Researcher: The target is protein GrpE from Desulfovibrionaceae.

Target sequence: MVPEEKLPDAETAPETPAEETPATPEDTIERLRAEIAAEADKRLRALAETENLKKRLIKEKEDFQKYATESLVSELIPVLDHLDLALAHGRGNEACKDFVVGVDMTRKAFIDILARHGVTEFGAVGEAFDPETHEAIGVASVAGLAEDAVAQVVQRGYLLRGRLLRPAKVMVNKAQ

Starting minibinder: GFPFLRDIEEFLNFFVEALRGSPPKPVKPILRLLQTDFIRAFRNAGASEEEIESLTRLFERIIRSV

Here is the predicted structure of the unmutated complex.
């Protein structure tokens, strides 16, 4: 009889060395490699999260600066109106010719600065009247202009990046 | 903000140079009108007191140079 009856004792005793066995050098190396890979992955995810946060903060700063700029541009429109008033008073006066040229050049320089920030000027004689961008303050009759064209510009209008800052105040052409 | 302050300085220097060779004219009253407009605009847009002081010093320097 082979000591197969002792096998029940051996079979009841665990033979699996896995969980309670001291780590071999190979087991220690594999565990350390897994830890290194896990830490590298944590570091990579942390770097990605930092870059995403940075991009978000840069965009929020840009959006805030855009809105602050828009407010200031809106408040600076009266400077253009004052320059236009000076031009209107000086036009046709030969004694003021050089002054009018200087003021006209200055106005152009200022609108160019505002254009770098997204300002568009509109409101010219002959434009089709548009109630979305023009404010009619009266009617006029000008030969050679279409019905409902802008006959006179009383005050120029401005857009900022396509958004209306101020409508143009105009006289609308009506046939007599 | 402070980027607009440099743009305003550029504009004011251009204004002075464009009118330098004109017949005798009161350039200073026009600059003071512009100063009023710019200071009001900055205050209404929420500029800090430091920004207002910087803008004021810029205008006073330009006006003095005329």
């Amino acid at each position: 009889m082979v000591p197969e009856e002792k096998l029940p004792d051996a079979e009841t005793a665990p033979e699996t060395p896995a969980e309670e066995t001291p780590a071999t050098p190979e087991d220690t190396i594999e565990r350390l490699r897994a830890e290194i890979a896990a830490e590298a992955d944590k570091r990579l995810r942390a770097l990605a999260e930092t870059e995403n946060l940075k991009k978000r903060l840069i965009k929020e700063k840009e959006d805030f600066q855009k809105y602050a700029t828009e407010s200031l541009v809106s408040e600076l429109i009266p400077v253009l109106d004052h320059l236009d008033l000076a031009l209107a008073h000086g036009r046709g006066n030969e004694a003021c010719k050089d002054f009018v040229v200087g003021v006209d050049m200055t106005r152009k320089a200022f609108i160019d600065i505002l254009a770098r920030h997204g300002v568009t000027e509109f409101g010219a004689v002959g434009e089709a009247f548009d109630p979305e961008t023009h404010e009619a303050i009266g009617v006029a009759s000008v030969a050679g202009l279409a019905e409902d064209a802008v006959a006179q510009v009383v005050q120029r209008g401005y857009l900022l990046r396509g958004r209306l800052l101020r409508p143009a105040k105009v006289m609308v052409n009506k046939a007599q | 903000g402070f980027p607009f302050l440099r743009d305003i300085e550029e504009f004011l220097n251009f204004f002075v140079e464009a009118l330098r060779g004109s017949p005798p004219k009161p350039v200073k009253p026009i600059l003071r009108l512009l100063q009023t407009d710019f200071i009001r605009a900055f205050r209404n847009a929420g500029a800090s007191e430091e920004e207002i002081e910087s803008l004021t010093r810029l205008f006073e320097r330009i006006i003095r140079s005329v």

Modeller: All structures and binding effects here are computational predictions, not experimental observations.

Researcher: The first trial makes P26I and A45V in the binder's second helix. Pro26 has no stable target contact, while Ala45 rests against target Ser71 and Leu72. What happens?

Modeller: The pair is predicted to boost binding greatly, and both changes carry forward. Ile26 reaches target Phe99, and Val45 keeps alanine's partners, though binder Phe4 loses target Thr69. Added hydrophobic surface probably helps, but neither change can be credited alone.

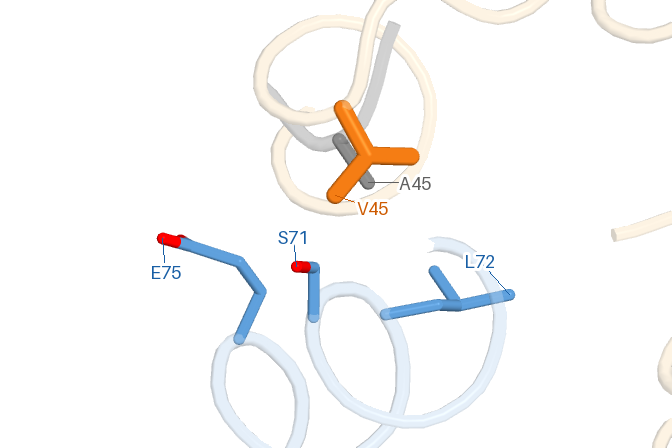
A45V beside target Ser71, Leu72 and Glu75, with the old side chain gray, the new one orange and target residues blue. Here and below, any dashes link polar atoms that lie close in one sampled model; the text goes by what most predictions agree on, which may be fewer bonds.

Researcher: Next come D7K, S22N and L33I. In the first helix, Asp7 touches target Ile113, forms a salt bridge with Arg116 and hydrogen-bonds to His117. Loop residue Ser22 grazes target Phe99, and second-helix Leu33 meets target His82.

Modeller: Predicted affinity decreases sharply, so none is kept. Asn22 contacts Phe99 and Ile33 retains His82, but Lys7 has no lasting partner. Binder Glu10 also loses its salt bridge to Arg116, and binder Phe4 loses target Leu76 and His117. Repulsion between lysine and arginine is a plausible cause.

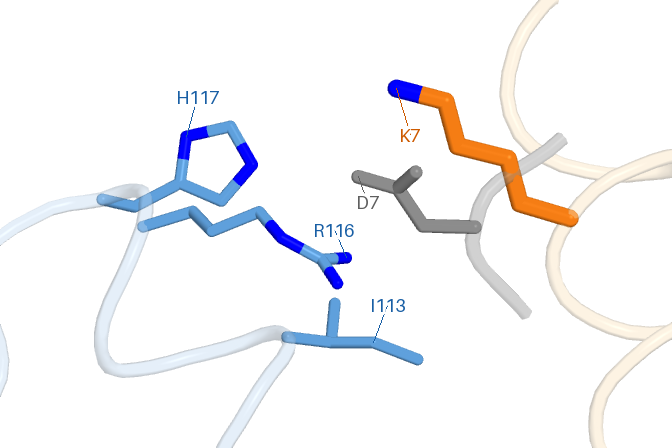
D7K with target Ile113, Arg116 and His117.

Researcher: What about F42L alone? Phe42, in the second helix, lies against target Leu72.

Modeller: It is predicted to impair binding, and Phe42 stays. Leucine still touches Leu72, so the contacts don't explain the loss. Perhaps the larger ring fills the space better.

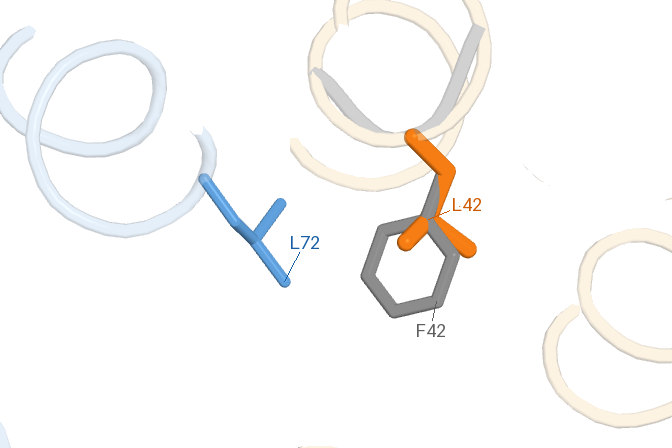
F42L beside target Leu72.

Researcher: Now D7I, F14M and D37M. Asp7 has its links to target Ile113, Arg116 and His117, and first-helix Phe14 covers target Met105, Thr106 and Ala109. Second-helix Asp37 touches target Val79 and hydrogen-bonds to His82.

Modeller: This gives a large predicted loss and is dropped. The model cannot place the binder reliably, so its new contacts are unknown. Removing two carboxylates with polar partners could be costly, as could losing the ring.

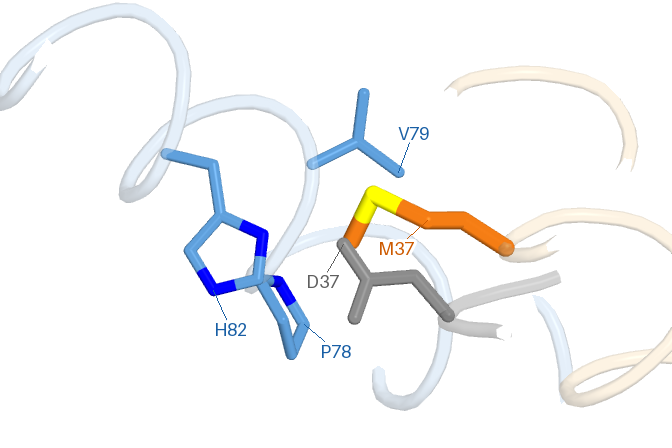
D37M with target Pro78, Val79 and His82.

Researcher: How do F38L and F42V fare? Second-helix Phe38 sits against target Leu76, Val79 and Phe110, with binder Phe42 a turn away on target Leu72.

Modeller: By the model, this design is far less likely to bind, and both phenylalanines stay. No dependable bound arrangement emerges. The smaller side chains may leave this hydrophobic patch underfilled.

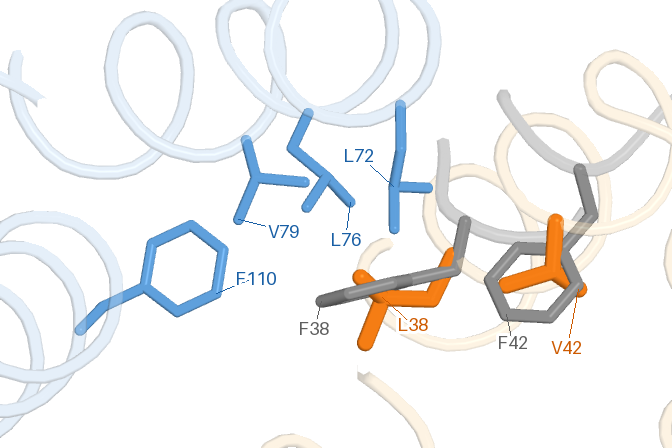
F38L and F42V with target Leu72, Leu76, Val79 and Phe110.

Researcher: Take D7E with L19H. Asp7 pairs with target Arg116 and His117, while Leu19, farther along the first helix, lies over target Phe99 and Gly102.

Modeller: Together they are predicted to diminish binding severely and are discarded. Glu7 preserves aspartate's interactions. His19 keeps leucine's partners and hydrogen-bonds to the backbone of target Val103, so the contacts offer no clear explanation. A polar ring may fit poorly there, but this trial doesn't isolate it.

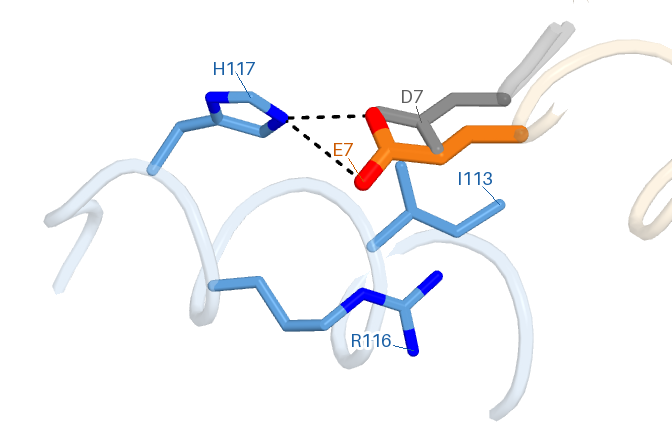
D7E near target Ile113, Arg116 and His117.

Researcher: And F11I? Phe11 extends from the first helix to target Thr106 and Phe110.

Modeller: Predicted affinity decreases steeply, so Phe11 remains. The binder's placement becomes uncertain. Shorter, branched isoleucine probably cannot replace the broad aromatic face.

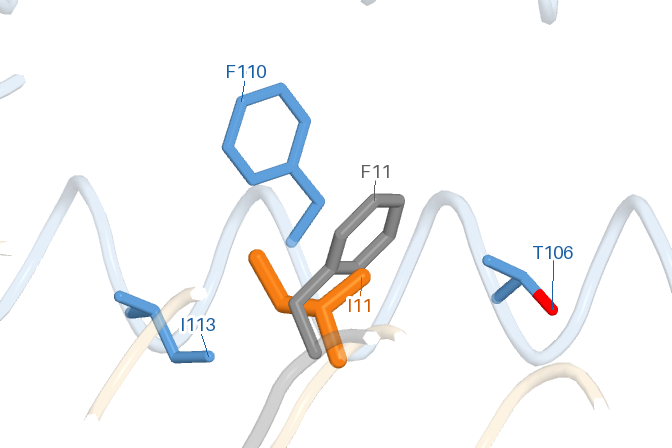
F11I with target Thr106, Phe110 and Ile113.

Researcher: This trial makes L33I by itself, where Leu33 touches target His82.

Modeller: It is predicted to improve binding and joins the best design so far. Ile33 touches the same histidine, so any better fit is an inference. The earlier loss involving L33I now seems attributable to its companion changes.

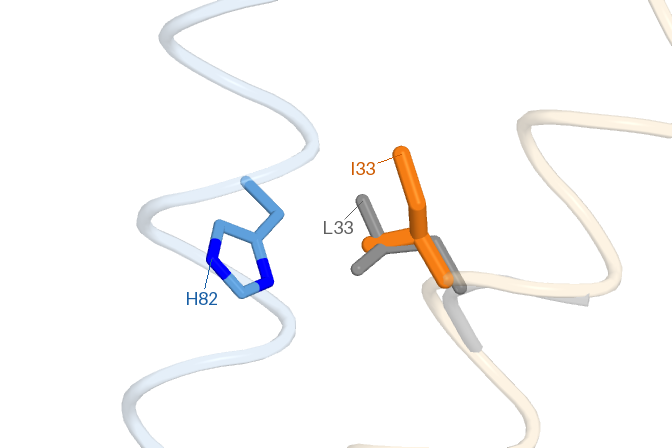
L33I beside target His82.

Researcher: What does P24A do? Pro24, early in the second helix, has no consistent target partner.

Modeller: Predicted binding is essentially unchanged, and Pro24 stays. Alanine finds no partner either, suggesting this position contributes little to the interface.

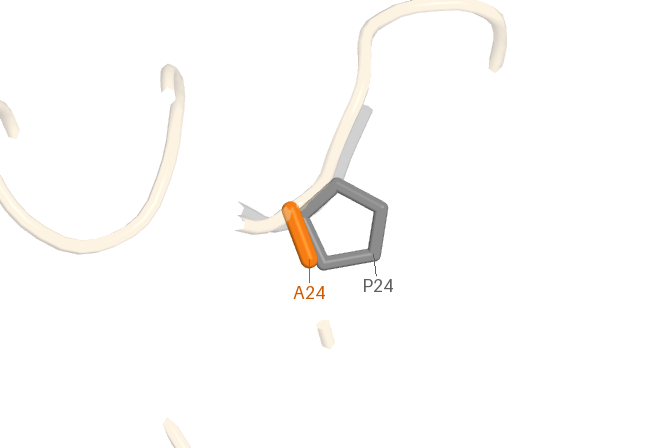
P24A, with no target residue near enough to draw.

Researcher: Then L19F. In the best design so far, Leu19 contacts target Phe99, Gly102 and Val103.

Modeller: The predicted loss is large, and leucine stays. Phe19 keeps those partners, but contacts shift elsewhere. Binder Ala18 moves from target Gly102 to Met105, and binder Phe11 gains target Ile113. Binder Ile33 and Phe38 lose target His82 and Val79, respectively. The bulky ring may push the helices out of position.

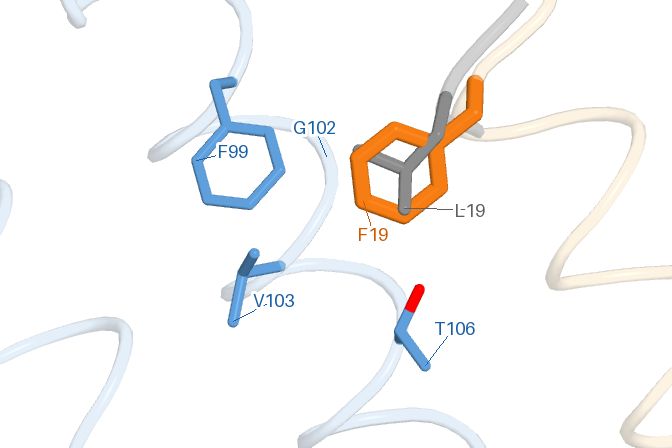
L19F with target Phe99, Gly102, Val103 and Thr106.

Researcher: How about L5K with L19N? First-helix Leu5 makes no persistent target contact, and Leu19 has those same partners.

Modeller: Predicted affinity is about level, and neither is adopted. Lys5 stays unengaged, Asn19 keeps only target Gly102, and binder Asp37 adds packing against target His82. Position 19 appears to tolerate a compact polar side chain better than a ring.

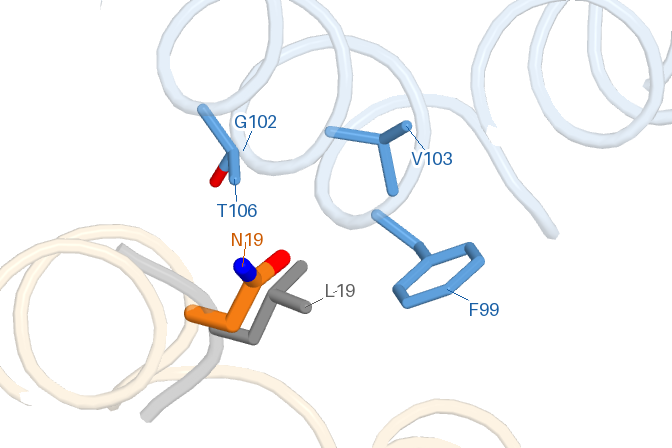
L19N near target Phe99, Gly102, Val103 and Thr106.

Researcher: Next are P3L, D7E and I30L. First-helix Pro3 brushes target Thr69, Asp7 engages target Ile113, Arg116 and His117, and second-helix Ile30 meets target Phe99.

Modeller: This brings a predicted gain, and all three carry forward. Leu3 has no stable partner. Glu7 keeps aspartate's links and also leans against His117, while Leu30 spans target Ala86 and Phe99. Binder Ala18, Leu34 and Asp37 gain target Met105, Leu83 and Pro78, respectively, although binder Glu10 loses its salt bridge. Broader packing may explain the gain, but the individual contributions are unresolved.

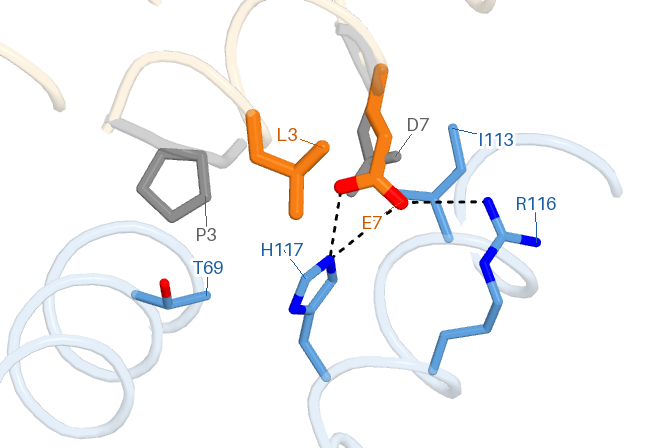
D7E and P3L with target Thr69, Ile113, Arg116 and His117.

Researcher: Consider F15W, L19H and F38K. First-helix Phe15 touches target Thr106, Leu19 covers target Phe99, Gly102 and Val103, and Phe38 meets target Leu76, Val79 and Phe110.

Modeller: They are predicted to impair binding heavily and are dropped. The bound position is too uncertain to assign contacts. Burying lysine's charge in a hydrophobic patch is probably costly, and the new rings may add crowding.

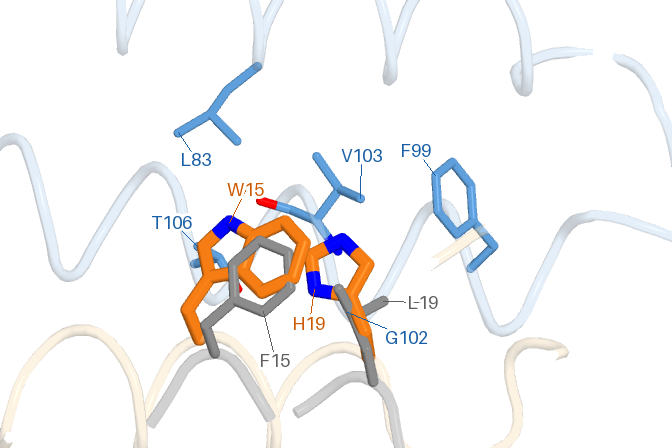
L19H and F15W, overlaid on the earlier design's pose, with target Leu83, Phe99, Gly102, Val103 and Thr106.

Researcher: What follows from I33E and F42V? Ile33 rests on target His82, and Phe42 on target Leu72.

Modeller: Binding is much less likely, by the model, so neither is kept. Both new side chains only skim their partners, and binder Asp37 loses target Pro78. Reduced nonpolar contact along the second helix is a likely reason.

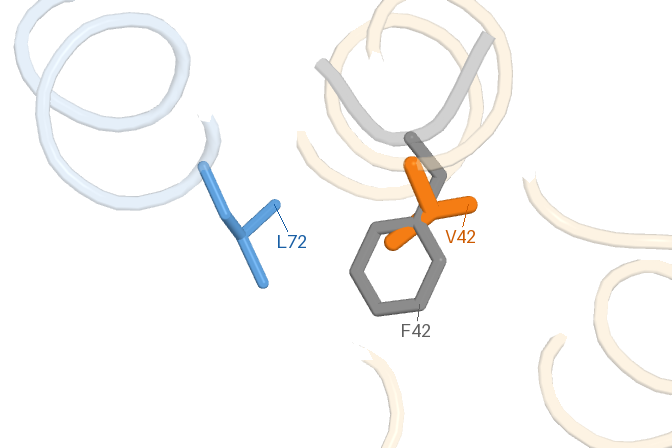
F42V beside target Leu72.

Researcher: Now L34H and D37I, both in the second helix. Leu34 contacts target Val79 and Leu83. Asp37 touches target Pro78 and Val79 and hydrogen-bonds to His82.

Modeller: Predicted affinity decreases greatly, and both are discarded. His34 retains only Val79. Ile37 touches Val79 and His82 but cannot make the hydrogen bond. Binder Ala18, Leu19 and Leu30 also lose contacts, though Glu10 regains its salt bridge. Swapping the polar and nonpolar roles probably mismatches this surface.

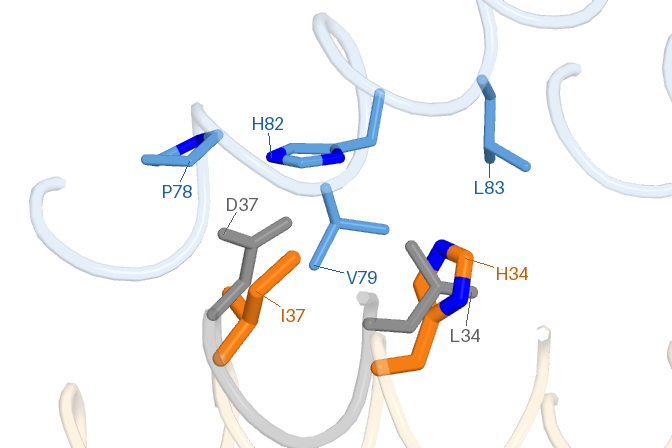
D37I and L34H with target Pro78, Val79, His82 and Leu83.

Researcher: And L30V with F42Y? Leu30 reaches target Ala86 and Phe99, while Phe42 contacts target Leu72.

Modeller: The pair is predicted to diminish binding and is set aside. Val30 loses Ala86, while Tyr42 keeps Leu72. Binder Leu34 loses target Val79 and Leu83, and binder Asp37 loses target Pro78, although binder Leu3 gains Leu72 and Glu10's salt bridge returns. Valine's shorter reach or tyrosine's hydroxyl could unsettle the packing.

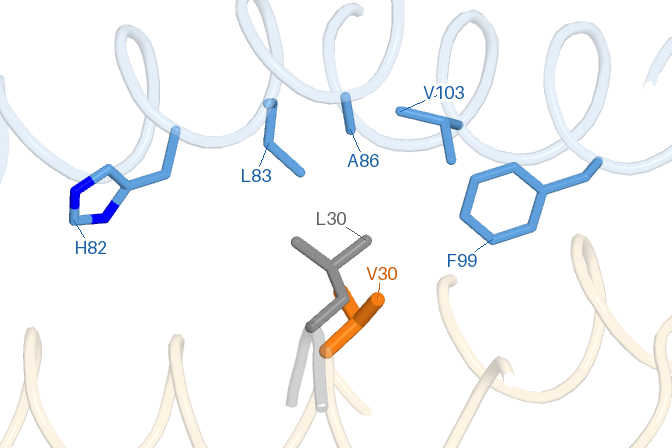
L30V with target His82, Leu83, Ala86, Phe99 and Val103.

Researcher: Which design is best overall?

Modeller: The one carrying P3L, D7E, P26I, I30L, L33I and A45V. It shows a large predicted gain over the start, with a confidently modelled interface.

Final sequence: GFLFLREIEEFLNFFVEALRGSPPKIVKPLLRILQTDFIRAFRNVGASEEEIESLTRLFERIIRSV

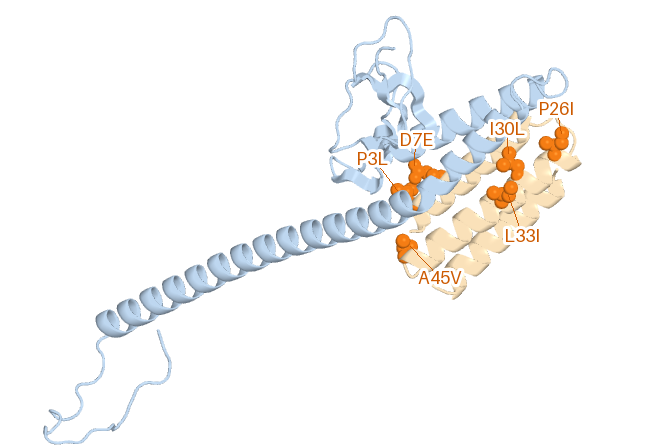
The final complex, with the target pale blue, the binder pale orange and side chains that differ from the start as orange spheres.

Researcher: What does this target want from a binder?

Modeller: The predictions favor two helices presenting a broad hydrophobic face. On the binder, that means phenylalanine at 11 and 42, each supported by a single change, and probably at 14, 15 and 38, which change only in combinations. Isoleucine is preferred to leucine at 33. Ile26, Leu30, Leu34 and Val45 appear to suit the surface, on less direct evidence.

They also seem to favor acidic side chains at 7, facing target Arg116 and His117, and at 37, facing target His82. Binder position 19 suits something compact, such as leucine, over target Gly102. The predictions argue against rings at 19 and smaller side chains at 11 or 42, and more tentatively against lysine at 7 or 38, polar residues at 33 or 34, and nonpolar replacements for either acid.